Side-chain swaps in a minibinder against an NAD(P)-binding protein

A methionine on a loop, with a tyrosine beside it and charged residues nearby, marked the site on this NAD(P)-binding protein. The binder was a helical design of 93 residues. Every structure here, and every gain, loss or lack of effect, was estimated by computation rather than measured.

Target sequence: MNLLKCDSWAVILNNSDKESKAYKILDELKRNMYKVVAIDEEKKPIEGIDVYECLKDVPHNIDVVAIIDKQSKMDVILEEVELLDIQNMWFEKGSFSEMMIKKTKDLKLNIEYNLSLYDELTR

Starting binder: PPGIEREDYERLQEIRREAGRERDPRRQEEPWDRLRRILFKYKRLKVYPREVLEIFYEIAQYLRNPGDREQLLDRIELVLRKGWESGNGDLFR

A model of the two together, with the target as the first chain:
Amino acid sequence: MNLLKCDSWAVILNNSDKESKAYKILDELKRNMYKVVAIDEEKKPIEGIDVYECLKDVPHNIDVVAIIDKQSKMDVILEEVELLDIQNMWFEKGSFSEMMIKKTKDLKLNIEYNLSLYDELTR
Amino acid sequence: PPGIEREDYERLQEIRREAGRERDPRRQEEPWDRLRRILFKYKRLKVYPREVLEIFYEIAQYLRNPGDREQLLDRIELVLRKGWESGNGDLFR
């Protein structure tokens, strides 16, 4: 399945810099009319984007979870992905290890880790 | 050039009527989501018929959530800019 055809996205921020690729990707998802929320443990507000502390707090279904920056609590994120029956994840370059890719495949998730999400959204 | 399917145009007209009747931004969440899905479907379309753009402007006038209104207006501006840059300066025919 082409993940870019999925409508509902959640971007994991967790300590991402406002100048980071993660924020740029949030802006591009909104600009392309995706239904997008941000996940941030500190719940820092972002204009025009709903922010939740964790995936479980999001009040609607999520099709794709995007990991843009490397996450220290990736196991917690994966537990929520499994609990919520989310099928798809996008990993930007530099956000993952070989072990993480194997783990997500073992969970039978549909993952994208070869394409740049930013490049695809601005193409 | 690809256009807007008849069914989607009819849904835009229904969304316009519904948004115009309802003034509570929370009660506008469903018609906004339906509009967003149409815009999502056509996110690569560079040229819109004038009557479709007029519907977009009318809906923007009715929307009470400022974030939703700004997102729609930004989308309209993007479409107009892309049309102008492609040499089609008459998007309002």

The methionine, target M33, faced binder helices 2 and 4. Each mutant was made from, and compared with, the best design up to that point, called the working design.

1. R75F replaced a helix 4 arginine that lay against target M33. Predicted affinity rose, and the swap was kept. The phenylalanine touched the same methionine, and its ring probably suited that nonpolar, sulfur-containing side chain better than a charged group did.

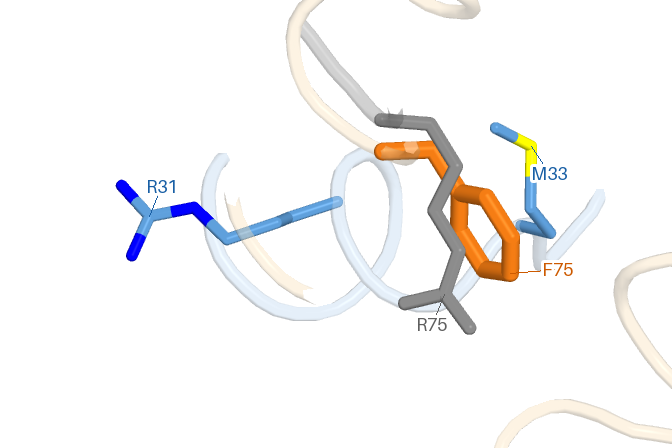
R75F beside target R31 and M33, with the old side chain in gray, the new one in orange and target residues in blue. These views use one predicted model apiece and draw its polar contacts as dashes; the text goes by what most predictions agree on, which may be fewer bonds.

2. D33Q, R36V, K43L and F75Y came together. Binder D33 had formed a salt bridge with target K35, while R36 had paired with target D7, hydrogen-bonded to the M33 backbone and lain along M33, Y34 and K35. Binder K43 had touched target N32 and Y34, and F75 target M33. Computed binding went down sharply. No reliable complex emerged; the lost salt bridges were plausible causes, but no swap could be singled out.

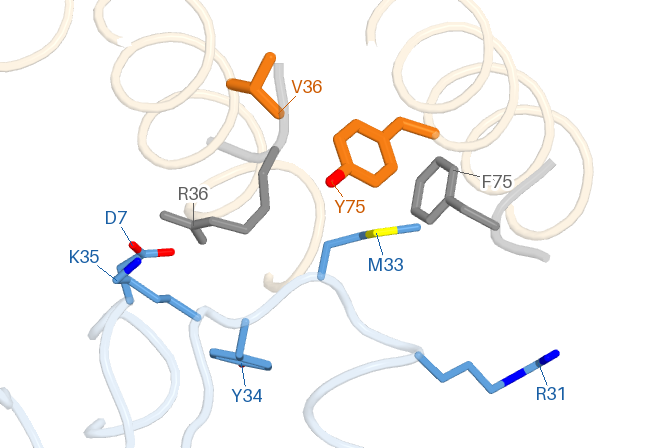
R36V and F75Y with target D7, R31, M33, Y34 and K35.

3. R36E alone reversed the charge of the helix 2 arginine that paired with target D7. It was a far poorer predicted binder and could not be placed on the target with confidence. Glutamate would probably repel D7, and it cannot donate the hydrogen bond that arginine gave the target backbone.

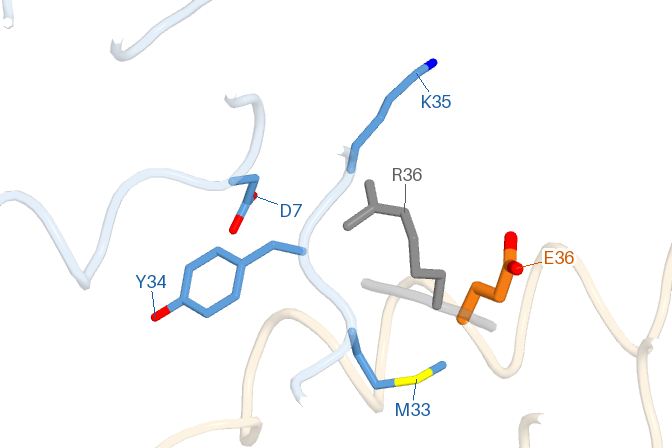
R36E with target D7, M33, Y34 and K35.

4. F40R changed a helix 2 ring resting on target K5, D7, M33 and Y34, and G67L changed a helix 4 glycine with no regular partner. The pair was predicted to weaken binding. R40 made a salt bridge to target D7 and a hydrogen bond to the M33 backbone, L67 met target G48, and binder K43 traded its packing for a hydrogen bond to target N32. These contacts did not explain the decline.

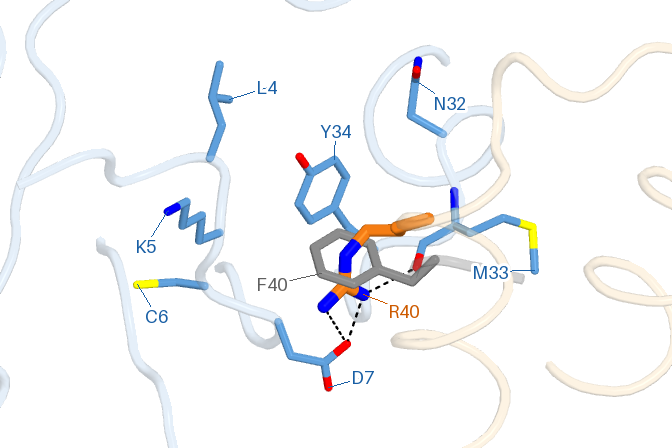
F40R among target K5, D7, N32, M33 and Y34.

5. R37I, L39F and F40Y on helix 2 were combined with L78F on helix 4. Binder R37 and L78 had only grazed target D7 and R31, respectively, whereas L39 and F40 had both pressed against target M33. Predicted affinity fell steeply, and the model gave no dependable arrangement. Larger rings may have crowded the methionine, though no swap was tested separately.

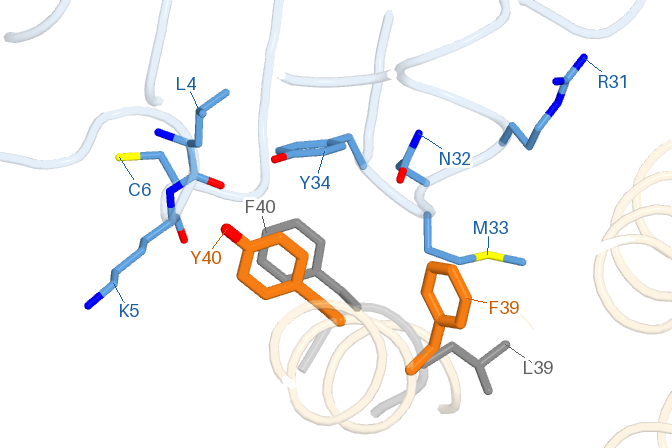
F40Y and L39F, overlaid on the earlier design's pose, near target K5, N32, M33 and Y34.

6. R36H and F40R altered two binder residues that touched target D7, M33 and Y34, while R50E and I55L altered helix 3 positions without lasting target contacts. The combination was expected to reduce affinity greatly. With no trustworthy pose to inspect, one guess was that the shorter, mostly neutral histidine could not do the work of R36.

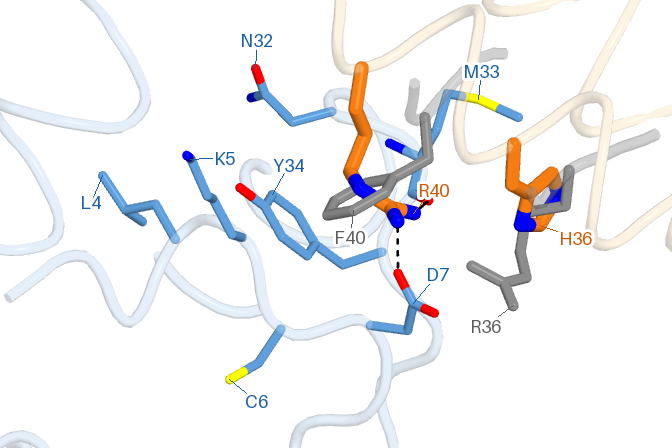
F40R and R36H near target K5, D7, M33 and Y34.

7. R36H and F75Y changed the arginine paired with target D7 and the ring on target M33. Computed binding dropped a long way, leaving the placement uncertain. Losing R36 was again the likely cause, although a hydroxyl beside the methionine could also have cost something.

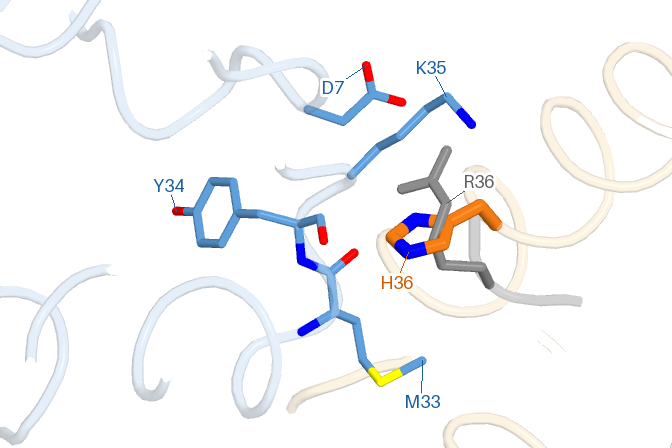
R36H facing target D7, M33, Y34 and K35.

8. F40R by itself replaced the ring that covered target K5, D7, M33 and Y34. Predicted affinity was about unchanged, and the swap was not kept. R40 bonded to target D7 and the M33 backbone, but binder R36 lost those same bonds, so one arginine seemed to take over from the other. The comparison also suggested that G67L had been the burden in mutant 4.

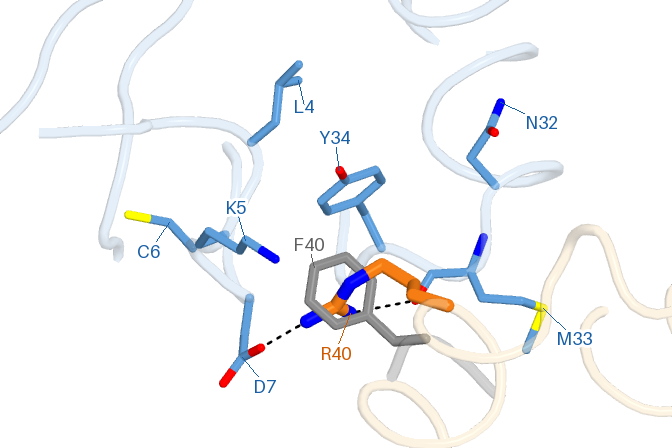
F40R with target D7, N32, M33 and Y34.

9. W32F was paired with F40R, changing a helix 2 tryptophan without a consistent target contact along with the ring over target M33 and Y34. This was a far better predicted binder and became the working design. R40 bonded as in mutant 8, binder R37 gained a salt bridge to target D7, and binder Q71 gained a hydrogen bond to the target Y34 backbone. Only W32F separated this from mutant 8, so it made the difference when R40 was present. Since F32 merely brushed target M33, the smaller ring may have helped by letting the helices settle against the loop.

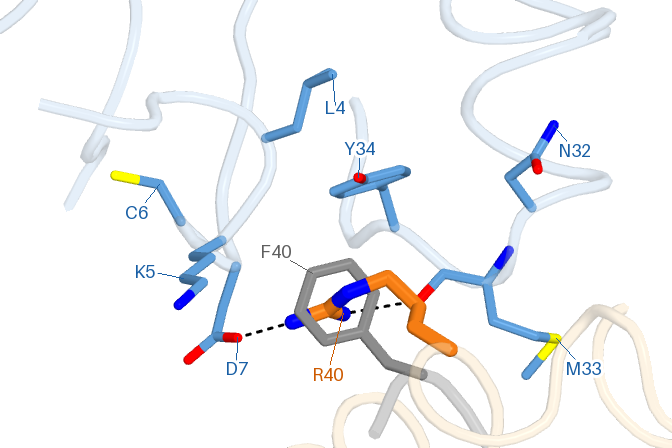
F40R set against target K5, D7, N32, M33 and Y34.

10. R37N replaced an arginine paired with target D7, and K43R a loop lysine at the edge of target N32 and E120. Computed binding went down. N37 hardly reached D7, while R43 lay against N32 and binder R40 came away from it. Binder R36 regained its bridge to D7, which apparently did not make up for the other changes.

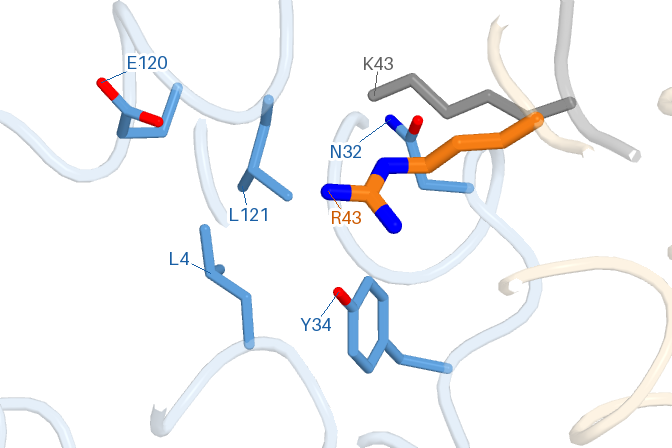
K43R near target N32, Y34, E120 and L121.

11. E29K, D33I, R37Q and K43M were made together. Binder E29 and D33 had paired with target K35, R37 with target D7, and K43 had skimmed target N32 and E120. The set was predicted to weaken binding severely. K29 now put a positive charge near K35, and Q37 lost contact. I33 touched D7 and M43 touched N32, but such packing was probably a poor exchange for matched charges.

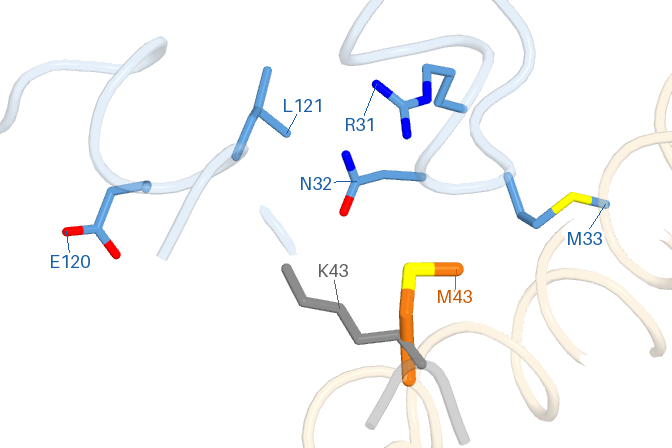
K43M near target R31, N32, M33 and E120.

12. D33E, R40K, R44E and F75Y changed the binder's partners for target K35, D7, R123 and M33, respectively, the R123 contact being faint. Predicted affinity fell a great deal. K40 kept the bonds to D7 and the M33 backbone but packed less widely, E33 left K35 for the like-charged D7, E44 lost contact, and Y75 stayed on M33. Charge repulsion and thinner packing may both have contributed.

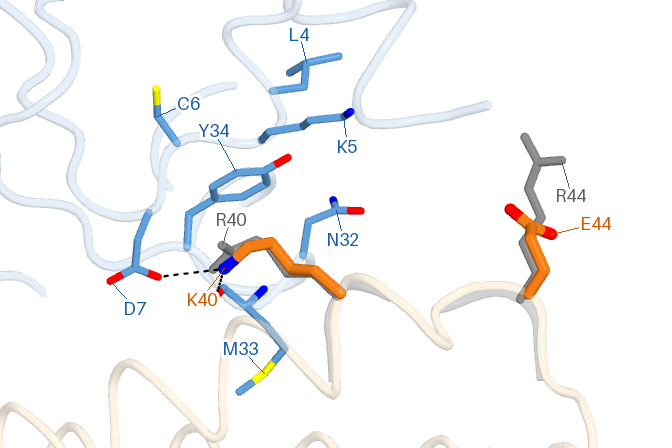
R40K and R44E with target K5, D7, N32, M33 and Y34.

13. R40L replaced only the arginine bonded to target D7 and the M33 backbone. The result was a much poorer predicted binder. Leucine still touched target D7 and Y34 but made neither bond, and binder R36 slipped off target M33 and Y34. Phenylalanine had matched arginine in an earlier background, so leucine's failure to reach M33 may have mattered as well as its lack of charge.

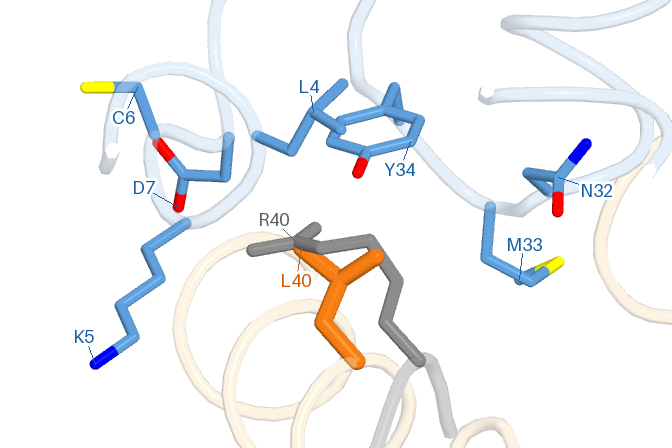
R40L beside target D7, N32, M33 and Y34.

14. Y9W, R36L, K43R and L45K were combined. Binder R36 had lain along target M33, Y34 and K35, and K43 had lightly touched target N32 and E120; Y9 in helix 1 and L45 in the loop had no stable partners. Computed binding went far down. The binder shifted, with R43 bonding to target D7 and the M33 backbone, L36 retaining only M33, and binder D33 and R37 losing their salt bridges. The new bonds seemed to come at the expense of the helix 2 fit.

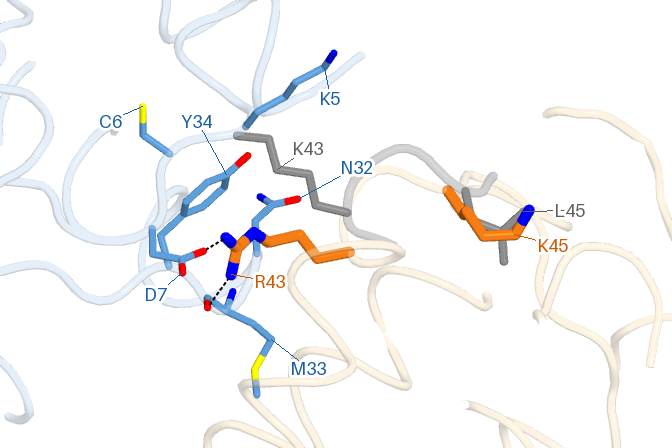
K43R and L45K near target D7, N32, M33 and Y34, with the old binder superimposed on the new pose.

15. Q71F replaced a helix 4 glutamine that hydrogen-bonded to the backbone of target K30 and Y34 and rested against K30 and M33. The swap was expected to reduce affinity drastically, and no convincing complex was found. A phenyl ring cannot make those bonds and may also have been too bulky here.

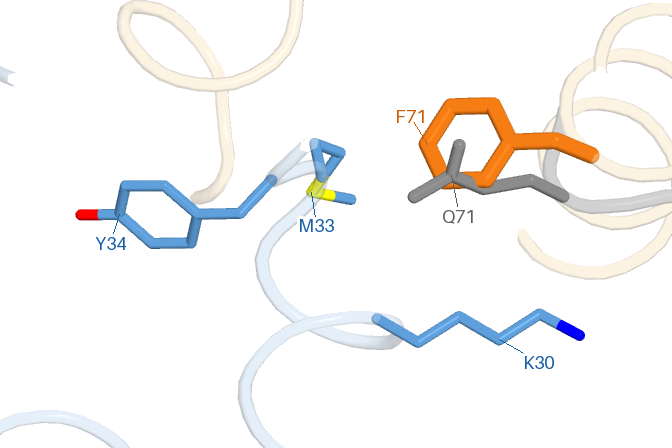
Q71F with target K30, M33 and Y34.

16. D33H, R44K, G67L and E70R came as a set. Binder D33 had paired with target K35, R44 had grazed target R123, G67 had lacked a partner, and E70 had paired with target K30 while lying near the like-charged target E47. The set was predicted to strengthen binding and was carried forward. H33 hydrogen-bonded to target D7, K44 to the R123 backbone, and L67 met target G48, while R70 made no lasting contact. Binder R36 replaced R37 in pairing with D7. The new contacts may have outweighed the lost salt bridges, but no single swap could be credited, particularly as G67L had appeared unhelpful earlier.

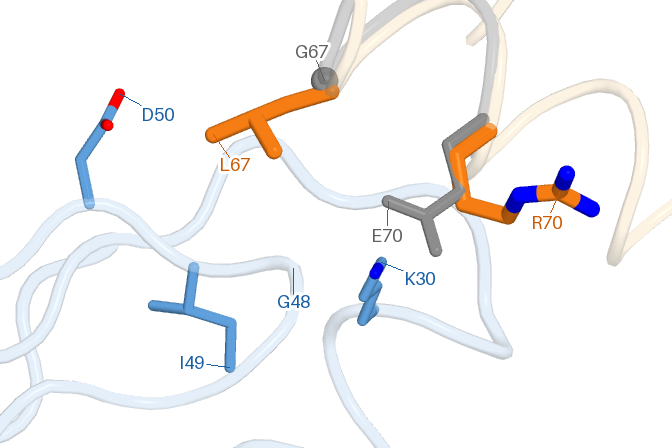
E70R and G67L near target K30, G48, I49 and D50.

17. R36V and Q71V put valines in place of an arginine paired with target D7 and the glutamine bonded to the backbone of target K30 and Y34. Predicted affinity plunged, with no reliable binding arrangement. Short, nonpolar valine presumably lacked both the reach and the hydrogen-bonding groups for either job.

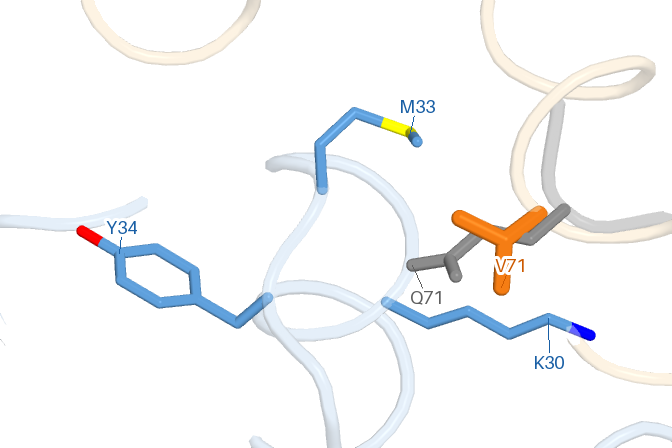
Q71V, overlaid on the earlier design's pose, with target K30, M33 and Y34.

18. L67D and L78R changed helix 4 leucines, the first against target G48 and the second just reaching target R31. Computed binding held about level, so the working design stayed. D67 still touched G48 but sat near the acidic target D50. R78 lay against R31 and bonded to its backbone, while bringing positive charges together. Added contact and repulsion may have roughly cancelled.

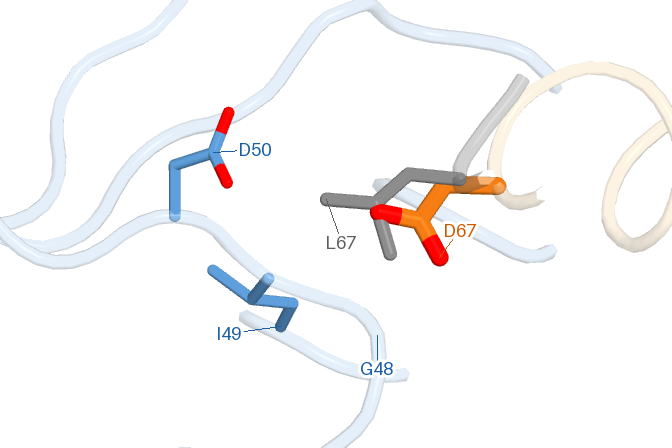
L67D beside target G48, I49 and D50.

The best design was mutant 16, a far better predicted binder than the start, with a confidently modelled interface. It carried W32F, D33H, F40R, R44K, G67L, E70R and R75F.

Final binder: PPGIEREDYERLQEIRREAGRERDPRRQEEPFHRLRRILRKYKKLKVYPREVLEIFYEIAQYLRNPLDRRQLLDFIELVLRKGWESGNGDLFR

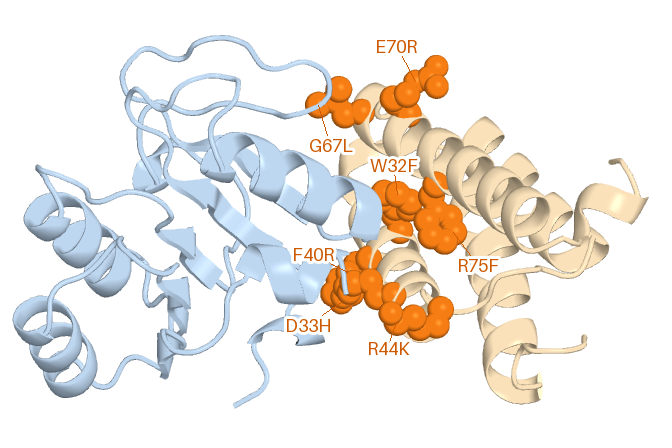
The final complex, with the target in pale blue, the binder in pale orange and side chains that differ from the start as orange spheres.

For this target, the predictions favored nonpolar cover over M33 from binder F32, L39 and F75, with polar side chains engaging D7 and the nearby target backbone. Phenylalanine was preferred to arginine at binder position 75, and to tryptophan at 32 when R40 was present. The main polar anchors were the long, positive R36 and R40 near target D7, and Q71 bonding to the backbone of target K30 and Y34. Binder H33, K44, L67 and R70 had support only as a group, and positions 67 and 78 tolerated a joint change to charged residues. The clearest things to avoid, by these predictions, were an acid at 36, leucine at 40 and phenylalanine at 71. Combined swaps also argued against shortening R36 or stripping several salt bridges from helix 2 at once.